# Designing an antibody against a bacterial microcompartment protein

The target is a bacterial microcompartment protein that forms a homohexamer: MVETKGLTAAIEAADAMVKSANVLLVGYERIGSGTVTVIVRGDVGAVKAATDAGAAAARHVGEVKAVRHSPPPYRC

The starting binder is an antibody Fv: VH: EVQLQQSGPELEKPGASVKISCMASGYDFDLGEMNWVKQSNGKSLEWIGNIFPVRGHARYNQKFKDKATLTVDKSSSTAYMQLKSLTSEDSAVYYCARIDLSGIGSSALDYWGQGTSVTVSS VL: DIVMTQSPATLSVTPGDRVSLSCRASQSISSYLHWYQQKSHESPRLLIKYASESVIPSRFSGSGSGSDFTLSINSVEPEDVGVYYCQNFQSYPLTFGSGTKLEIK

This is the structural model for those sequences.
């Protein structure tokens, strides 16, 4: 996942993530204080490539607060 | 309330093209991933691809990458699928279906259009 | 591609019966599986997400993980007639089973 300040940076992250790797875009989660998390899922290599590309793209237009490579919290 | 309204039935000749529309309402179009599904013989379901409306990036099932083109018009909250070089094997019902991207979702097709029948004459 | 195999192809039952529909994935998909119901002349409708999470409180329940999944109906009613599909969402392409047709004797 890539955590950004504001929706604009999250959109840039999401676009780069889905273009750069074979990942599923799970969604956008607003955490508060203008913070948005972009969540993707896939195999370990694809998730790492996507999150690296997404973070780089988001930094170009805004602030990146966190980058994580763990799977999103699903129920199971 | 979320609704997906598809364009009406199509009757075409082999070799023609058809463009099916799917007009969305009741949610933020940018926060919904639009998917397209083919139903053959009233039963067989195949995923064609999806499109992310924010930037118009589409992803395709390899089986359909040379058949289908997915686009969106954000100003009208409408997704489109164009099928080219029609053959009788393209005769089917085509659905648009949404995946909700607002929040932590399940990646489920939670709302479906009513379907668009495409018939390709022999 | 992950192949989803459903059995039986057709299931004929009496109202009130408890039934189970089987879905098997060609490789492990963890719990990344959804179930849909399609009634005659209607679009598919989401019933179960993540193998076991019911969308609407109902007589339908889902179980299983890995490669073997089950949809259960604890007391079949006439309005349950239709085709039931399982769907892989672990990876692209998204794939559906061939469906199980539920009908009343």

The site spans helical residues such as I11, E12, D15, V18 and K19, a strand running from L24 to E29, and the strand residues I39 and R41. Binder residues are marked VH or VL, unmarked residues are the target's, and numbering is sequential along each chain. All structures and changes in binding here are predictions, not measurements. Each trial modifies the parent, the best design so far.

## The helical face and strand edge

Problem: VH S102, in CDR-H3, only grazes Y28. What does VH S102->Y do?

Solution: It is predicted to be severely damaging, and the variant cannot be placed reliably. A bulky ring may not fit this part of the loop.

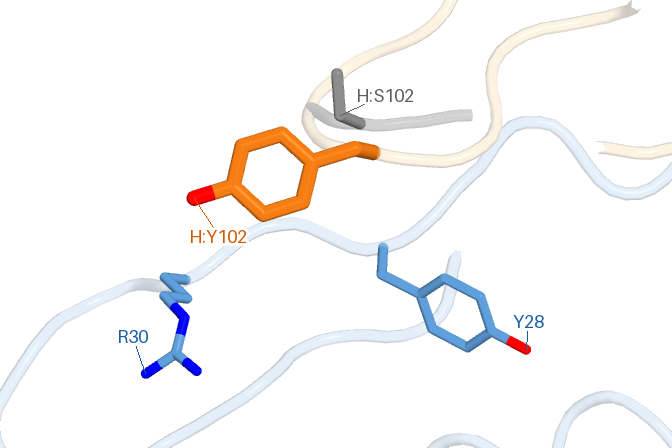
VH S102->Y near Y28 and R30, with the old side chain gray, the new one orange and target residues blue. Each close-up shows one of several predicted models, with close polar atoms joined by dashes; the discussion ignores those that don't recur across predictions.

Problem: VH F52, in CDR-H2, packs against V18 and L25. How does VH F52->E fare?

Solution: The variant is expected to be a weaker binder. Its pose is uncertain, but a charged carboxylate probably suits these nonpolar residues poorly.

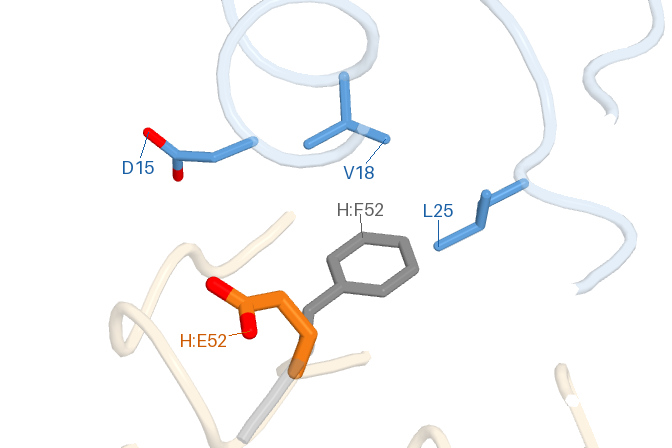
VH F52->E laid onto the parent's pose, with D15, V18 and L25.

Problem: VH R55 forms a salt bridge with E12 and lies against D15, VH D100 brushes V26, and VL S31 and VL Y50 make no steady contact. What follows from VH R55->T/D100->P with VL S31->M/Y50->L?

Solution: Binding is predicted to diminish sharply, and no dependable pose emerges. Losing a positive charge beside two acids could hurt, as could proline in CDR-H3, but the effects cannot be separated.

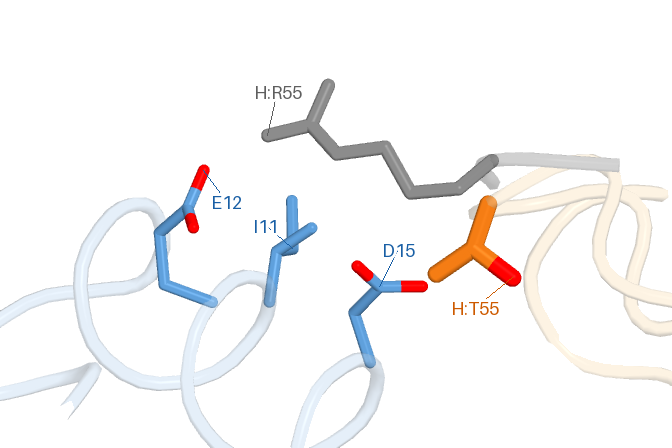
VH R55->T with I11, E12 and D15.

Problem: VH L31 rests on Y28, whose backbone hydrogen-bonds to that of VH G103. VL Y32 packs on R41, while VL S31 has no stable partner. What about VH L31->F/G103->P with VL S31->R/Y32->E?

Solution: The set is predicted to be highly deleterious, leaving the pose unresolved. Proline lacks an amide hydrogen and restricts the backbone, so it is one plausible culprit.

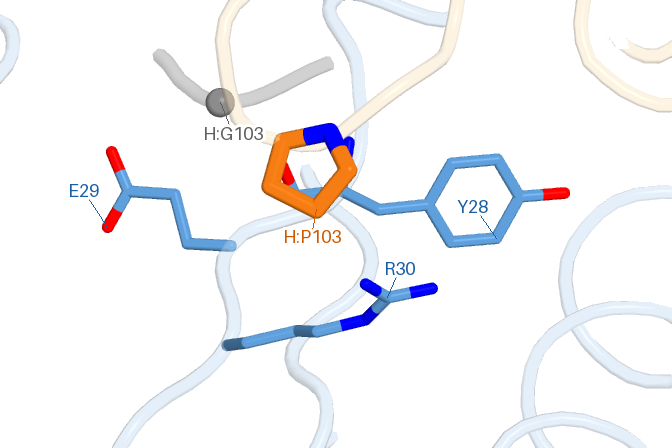
VH G103->P with Y28, E29 and R30.

Problem: VH H57 lies against V18 and K19. What is the effect of VH H57->Q?

Solution: It is predicted to destabilize the complex. No trustworthy pose results, though a flat ring may cover these side chains better than a flexible amide does.

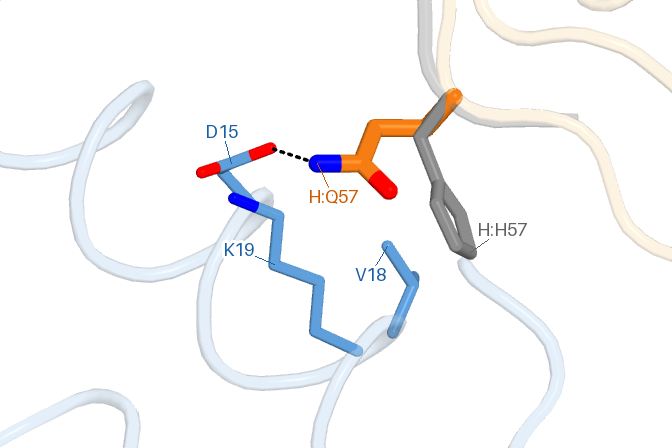
VH H57->Q with D15, V18 and K19.

## The light chain and neighboring loops

Problem: VL F89, in CDR-L3, packs on R41 and hydrogen-bonds to it through its backbone. What does VL F89->Y bring?

Solution: The change is predicted to be neutral, so the parent stays. Tyrosine keeps those contacts and adds a hydrogen bond to the C76 backbone, which may merely replace one with water.

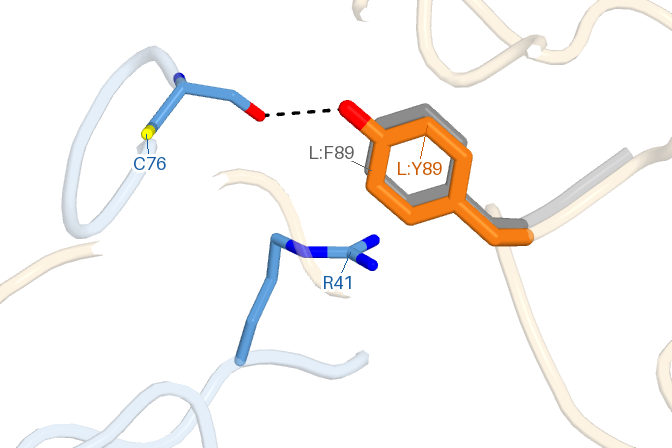
VL F89->Y with R41 and C76.

Problem: VL Y32, in CDR-L1, leans on R41. What happens with VL Y32->F?

Solution: It is predicted to be tolerated, without a gain. The ring still meets R41, suggesting the hydroxyl is dispensable. Elsewhere, VL F89 stops packing on R41, and VL E53 loses a salt bridge with R75.

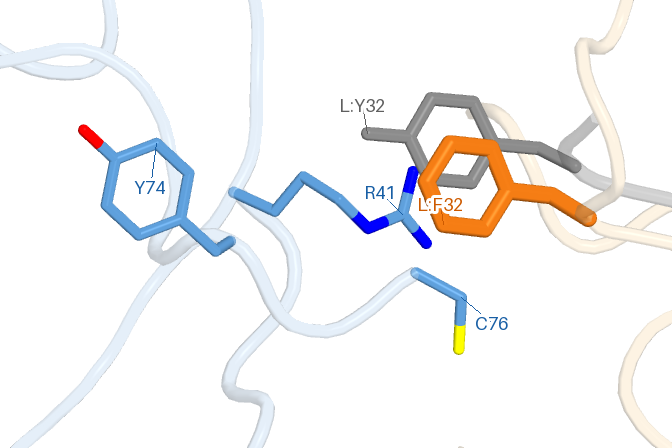
VL Y32->F with R41, Y74 and C76.

Problem: VH R55 pairs with E12, VH I104 packs on E29 and I39, and VL Y92 covers L24. VH I99 has no regular contact. How does VH R55->K/I99->A/I104->L with VL Y92->F compare?

Solution: A weaker binder is expected, and its placement is unclear. Most of these swaps are conservative. Alanine at VH 99 might deprive CDR-H3 of internal support, but no contacts establish this.

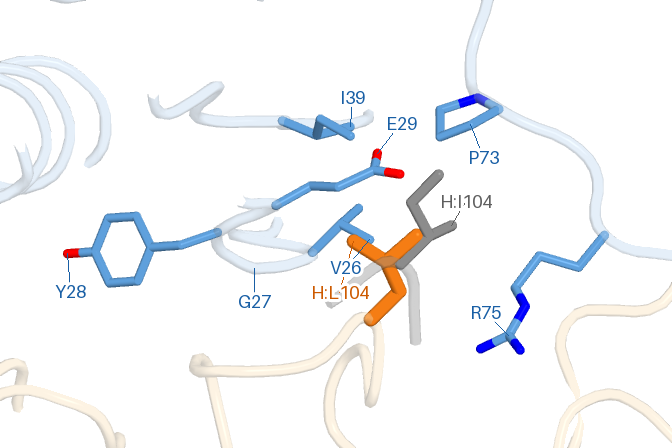
VH I104->L with V26, G27, Y28, E29, I39, P73 and R75.

Problem: VH I104 touches E29 and I39, the VL Q90 backbone bonds to R41, and L24 is grazed by VL S91 and covered by VL Y92. What comes of VH I104->L with VL Q90->L/S91->N/Y92->L?

Solution: Predicted binding is about the same, and the parent is retained. Each new residue keeps its predecessor's contacts, so these positions seem permissive. The VH R59 bond to the A21 backbone and the VL E53 salt bridge both disappear.

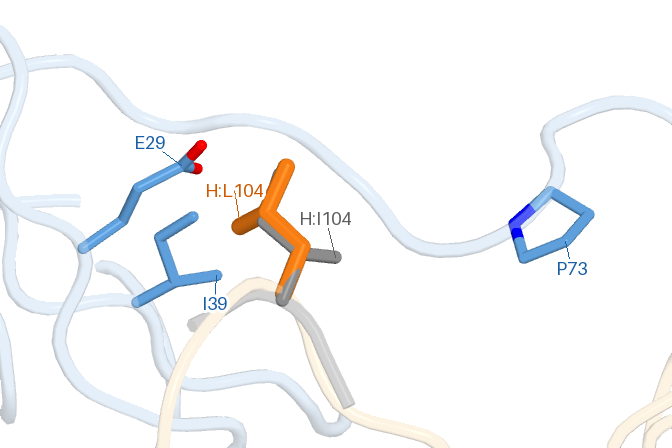
VH I104->L with E29, I39 and P73.

## The third loops and the helix

Problem: VH D100 makes only glancing contact with V26. What does VH D100->I do alone?

Solution: It is predicted to destabilize the complex greatly, with no credible pose. So slight a contact cannot explain this. Aspartate may help shape CDR-H3, which would also fit the earlier trial containing proline here.

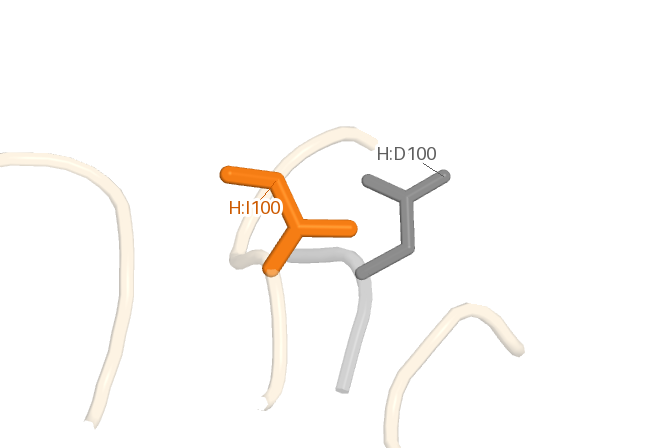
VH D100->I, with no target residue close enough to draw.

Problem: VL F89 meets R41 with both ring and backbone. How does VL F89->I fare?

Solution: The change is predicted to boost binding, and this design becomes the parent. Isoleucine keeps the backbone bond but gives up the packing, and the VL E53 salt bridge goes. Meanwhile, VH G105 gains a backbone-to-backbone hydrogen bond with V26, and VH S107 bonds to R41. A side chain smaller than phenylalanine or tyrosine may let CDR-H3 settle against the target.

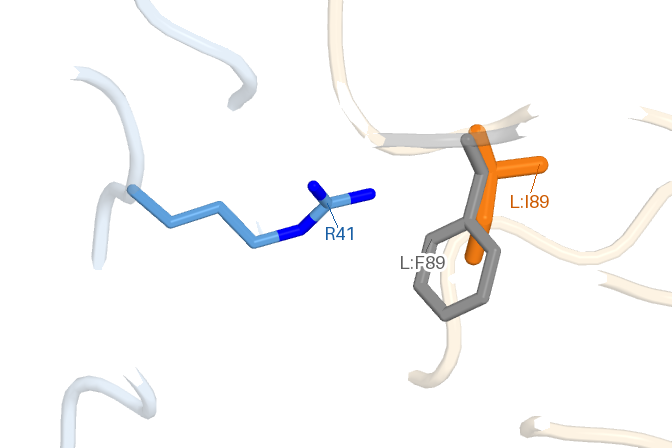
VL F89->I with R41.

Problem: VH R55 engages E12 and D15, VH H57 covers V18 and K19, VL Q90 bonds to R41 by its backbone, and VL Y92 contacts L24. What results from VH R55->K/H57->Y with VL Q90->Y/Y92->L?

Solution: Together they are predicted to be advantageous, and all are carried forward. Every changed position keeps its partners, although VH R59 loses its bonds to the V18 and A21 backbones. Lysine preserves the charge, and tyrosine offers a broader ring at VH 57, where glutamine did poorly. No single change can take the credit.

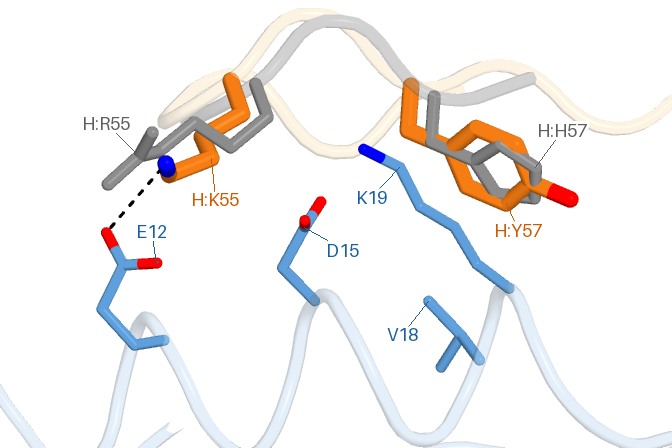
VH R55->K/H57->Y with E12, D15, V18 and K19.

## The strand edge and R41

Problem: VH L101 packs on L25, G27 and Y28. The backbones of VH L101 and VH G103 bond to Y28, and that of VH G105 to V26. VL Y32 rests on R41. What about VH L101->F/G103->S/G105->D with VL Y32->N?

Solution: This combination is predicted to be very damaging. Phenylalanine keeps leucine's contacts and adds V26, but both former glycines lose their backbone bonds. VL N32 hardly reaches R41, and VH S107 releases it. Added packing apparently cannot offset these losses, which may reflect a need for glycine's flexibility.

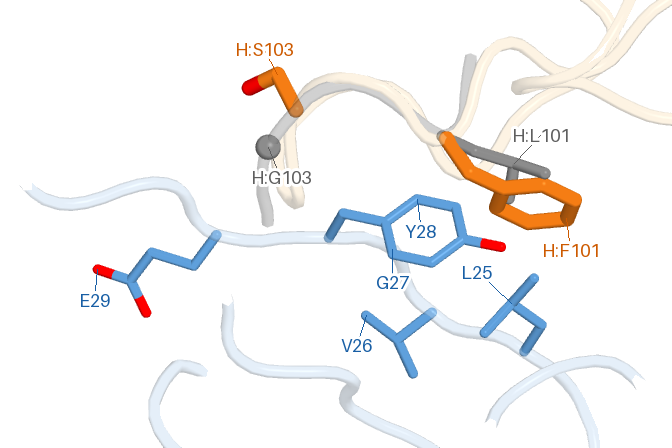
VH L101->F/G103->S with L25, V26, G27, Y28 and E29.

Problem: VL Y32 packs against the positively charged R41. What is the effect of VL Y32->D?

Solution: It is predicted to diminish binding. A salt bridge with R41 forms, but the ring packing and the VL Y90 backbone bond vanish. Since phenylalanine was tolerated, an aromatic face seems more useful here than an opposite charge.

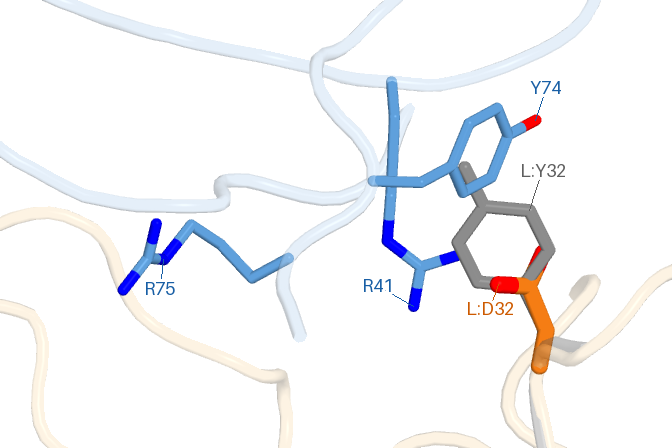
VL Y32->D with R41, Y74 and R75.

Problem: VH L31 packs on Y28, VH K55 pairs with E12, VH G103 bonds to the Y28 backbone, and VH I104 touches E29. How does VH L31->F/K55->S/G103->H/I104->L compare?

Solution: The variant is expected to be a weaker binder. VH F31 adds L7, VH L104 adds G27 and I39, and VH S55 trades the salt bridge for a hydrogen bond to D15. Backbone bonds from VH 103, VH G105 and VL Y90 are lost. Again, wider packing seems not to repay disrupted polar contacts.

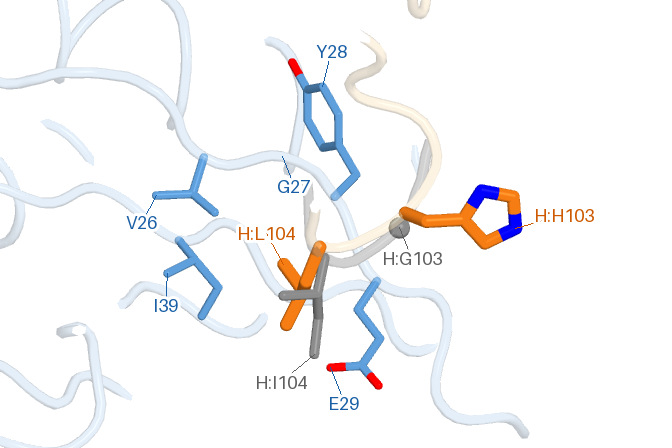
VH G103->H/I104->L with V26, G27, Y28, E29 and I39.

## CDR-H1 and CDR-H2

Problem: VH G32, in CDR-H1, has no lasting contact with the target. What does VH G32->S do?

Solution: It is predicted to be beneficial and joins the parent. Serine makes no steady contact either, so the interface offers no explanation. It may limit the loop's flexibility.

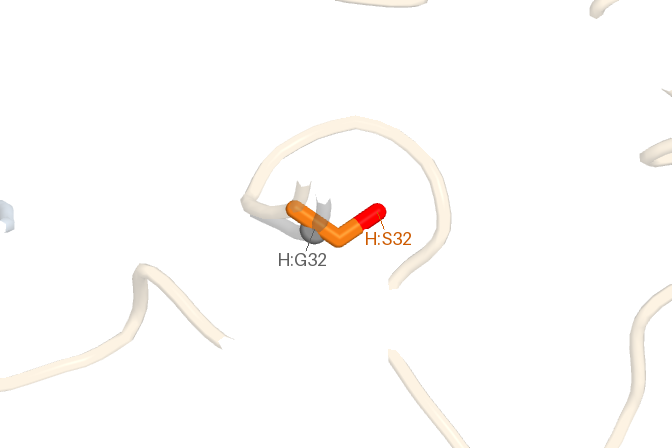
VH G32->S, with no target residue near enough to show.

Problem: VH F52 still covers V18 and L25. What follows from VH F52->P?

Solution: A much weaker binder is expected. Proline loses hold of both residues, and new packing of VH R59 on V18 and VH L101 on V26 does not compensate. Taken with the glutamate result, this suggests the patch needs a large nonpolar side chain.

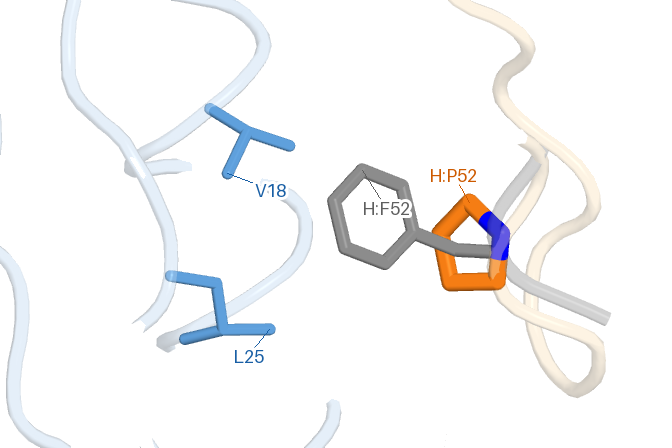
VH F52->P with V18 and L25.

## The whole interface

The best design carries VH G32->S/R55->K/H57->Y and VL F89->I/Q90->Y/Y92->L. It is predicted to bind far better than the start, with moderate confidence in the modelled interface.

Its sequence is: VH: EVQLQQSGPELEKPGASVKISCMASGYDFDLSEMNWVKQSNGKSLEWIGNIFPVKGYARYNQKFKDKATLTVDKSSSTAYMQLKSLTSEDSAVYYCARIDLSGIGSSALDYWGQGTSVTVSS VL: DIVMTQSPATLSVTPGDRVSLSCRASQSISSYLHWYQQKSHESPRLLIKYASESVIPSRFSGSGSGSDFTLSINSVEPEDVGVYYCQNIYSLPLTFGSGTKLEIK

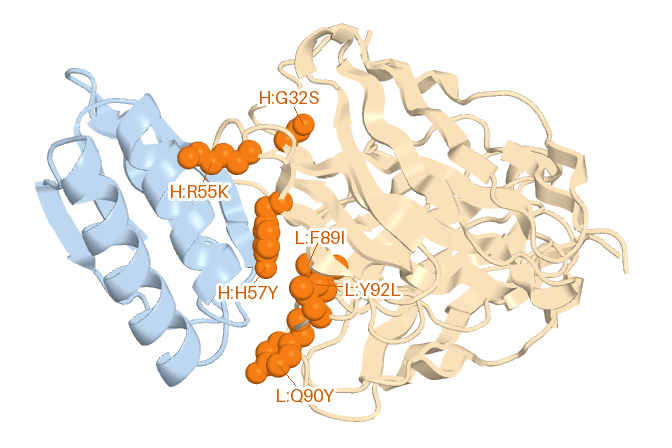
The final complex, with the target pale blue, the binder pale orange and side chains that differ from the start as orange spheres.

On the helical face, the predictions favor phenylalanine at VH 52 over V18 and L25, a ring at VH 57 against V18 and K19, and a positive charge at VH 55 beside E12 and D15. VH V54 on I11 and VH R59 at the V23 backbone also take part, but neither was varied.

Along the strand, they favor a CDR-H3 that pairs backbone to backbone with V26 and Y28, with hydrophobic residues at VH 101 and VH 104 and glycines at VH 103 and VH 105. The evidence for the glycines and the VH 55 charge comes only from combined changes.

Around R41, they favor an aromatic ring at VL 32, isoleucine at VL 89, and hydrogen bonds from VH S107 and the CDR-L3 backbone. Leucine at VL 92 suffices to cover L24.

Positions with little target contact matter too: the predictions favor serine at VH 32 and disfavor isoleucine at VH 100 and tyrosine at VH 102. They also argue against replacing the interface rings at VH 52 and VL 32 with acids, or gaining side-chain contacts at the cost of backbone hydrogen bonds.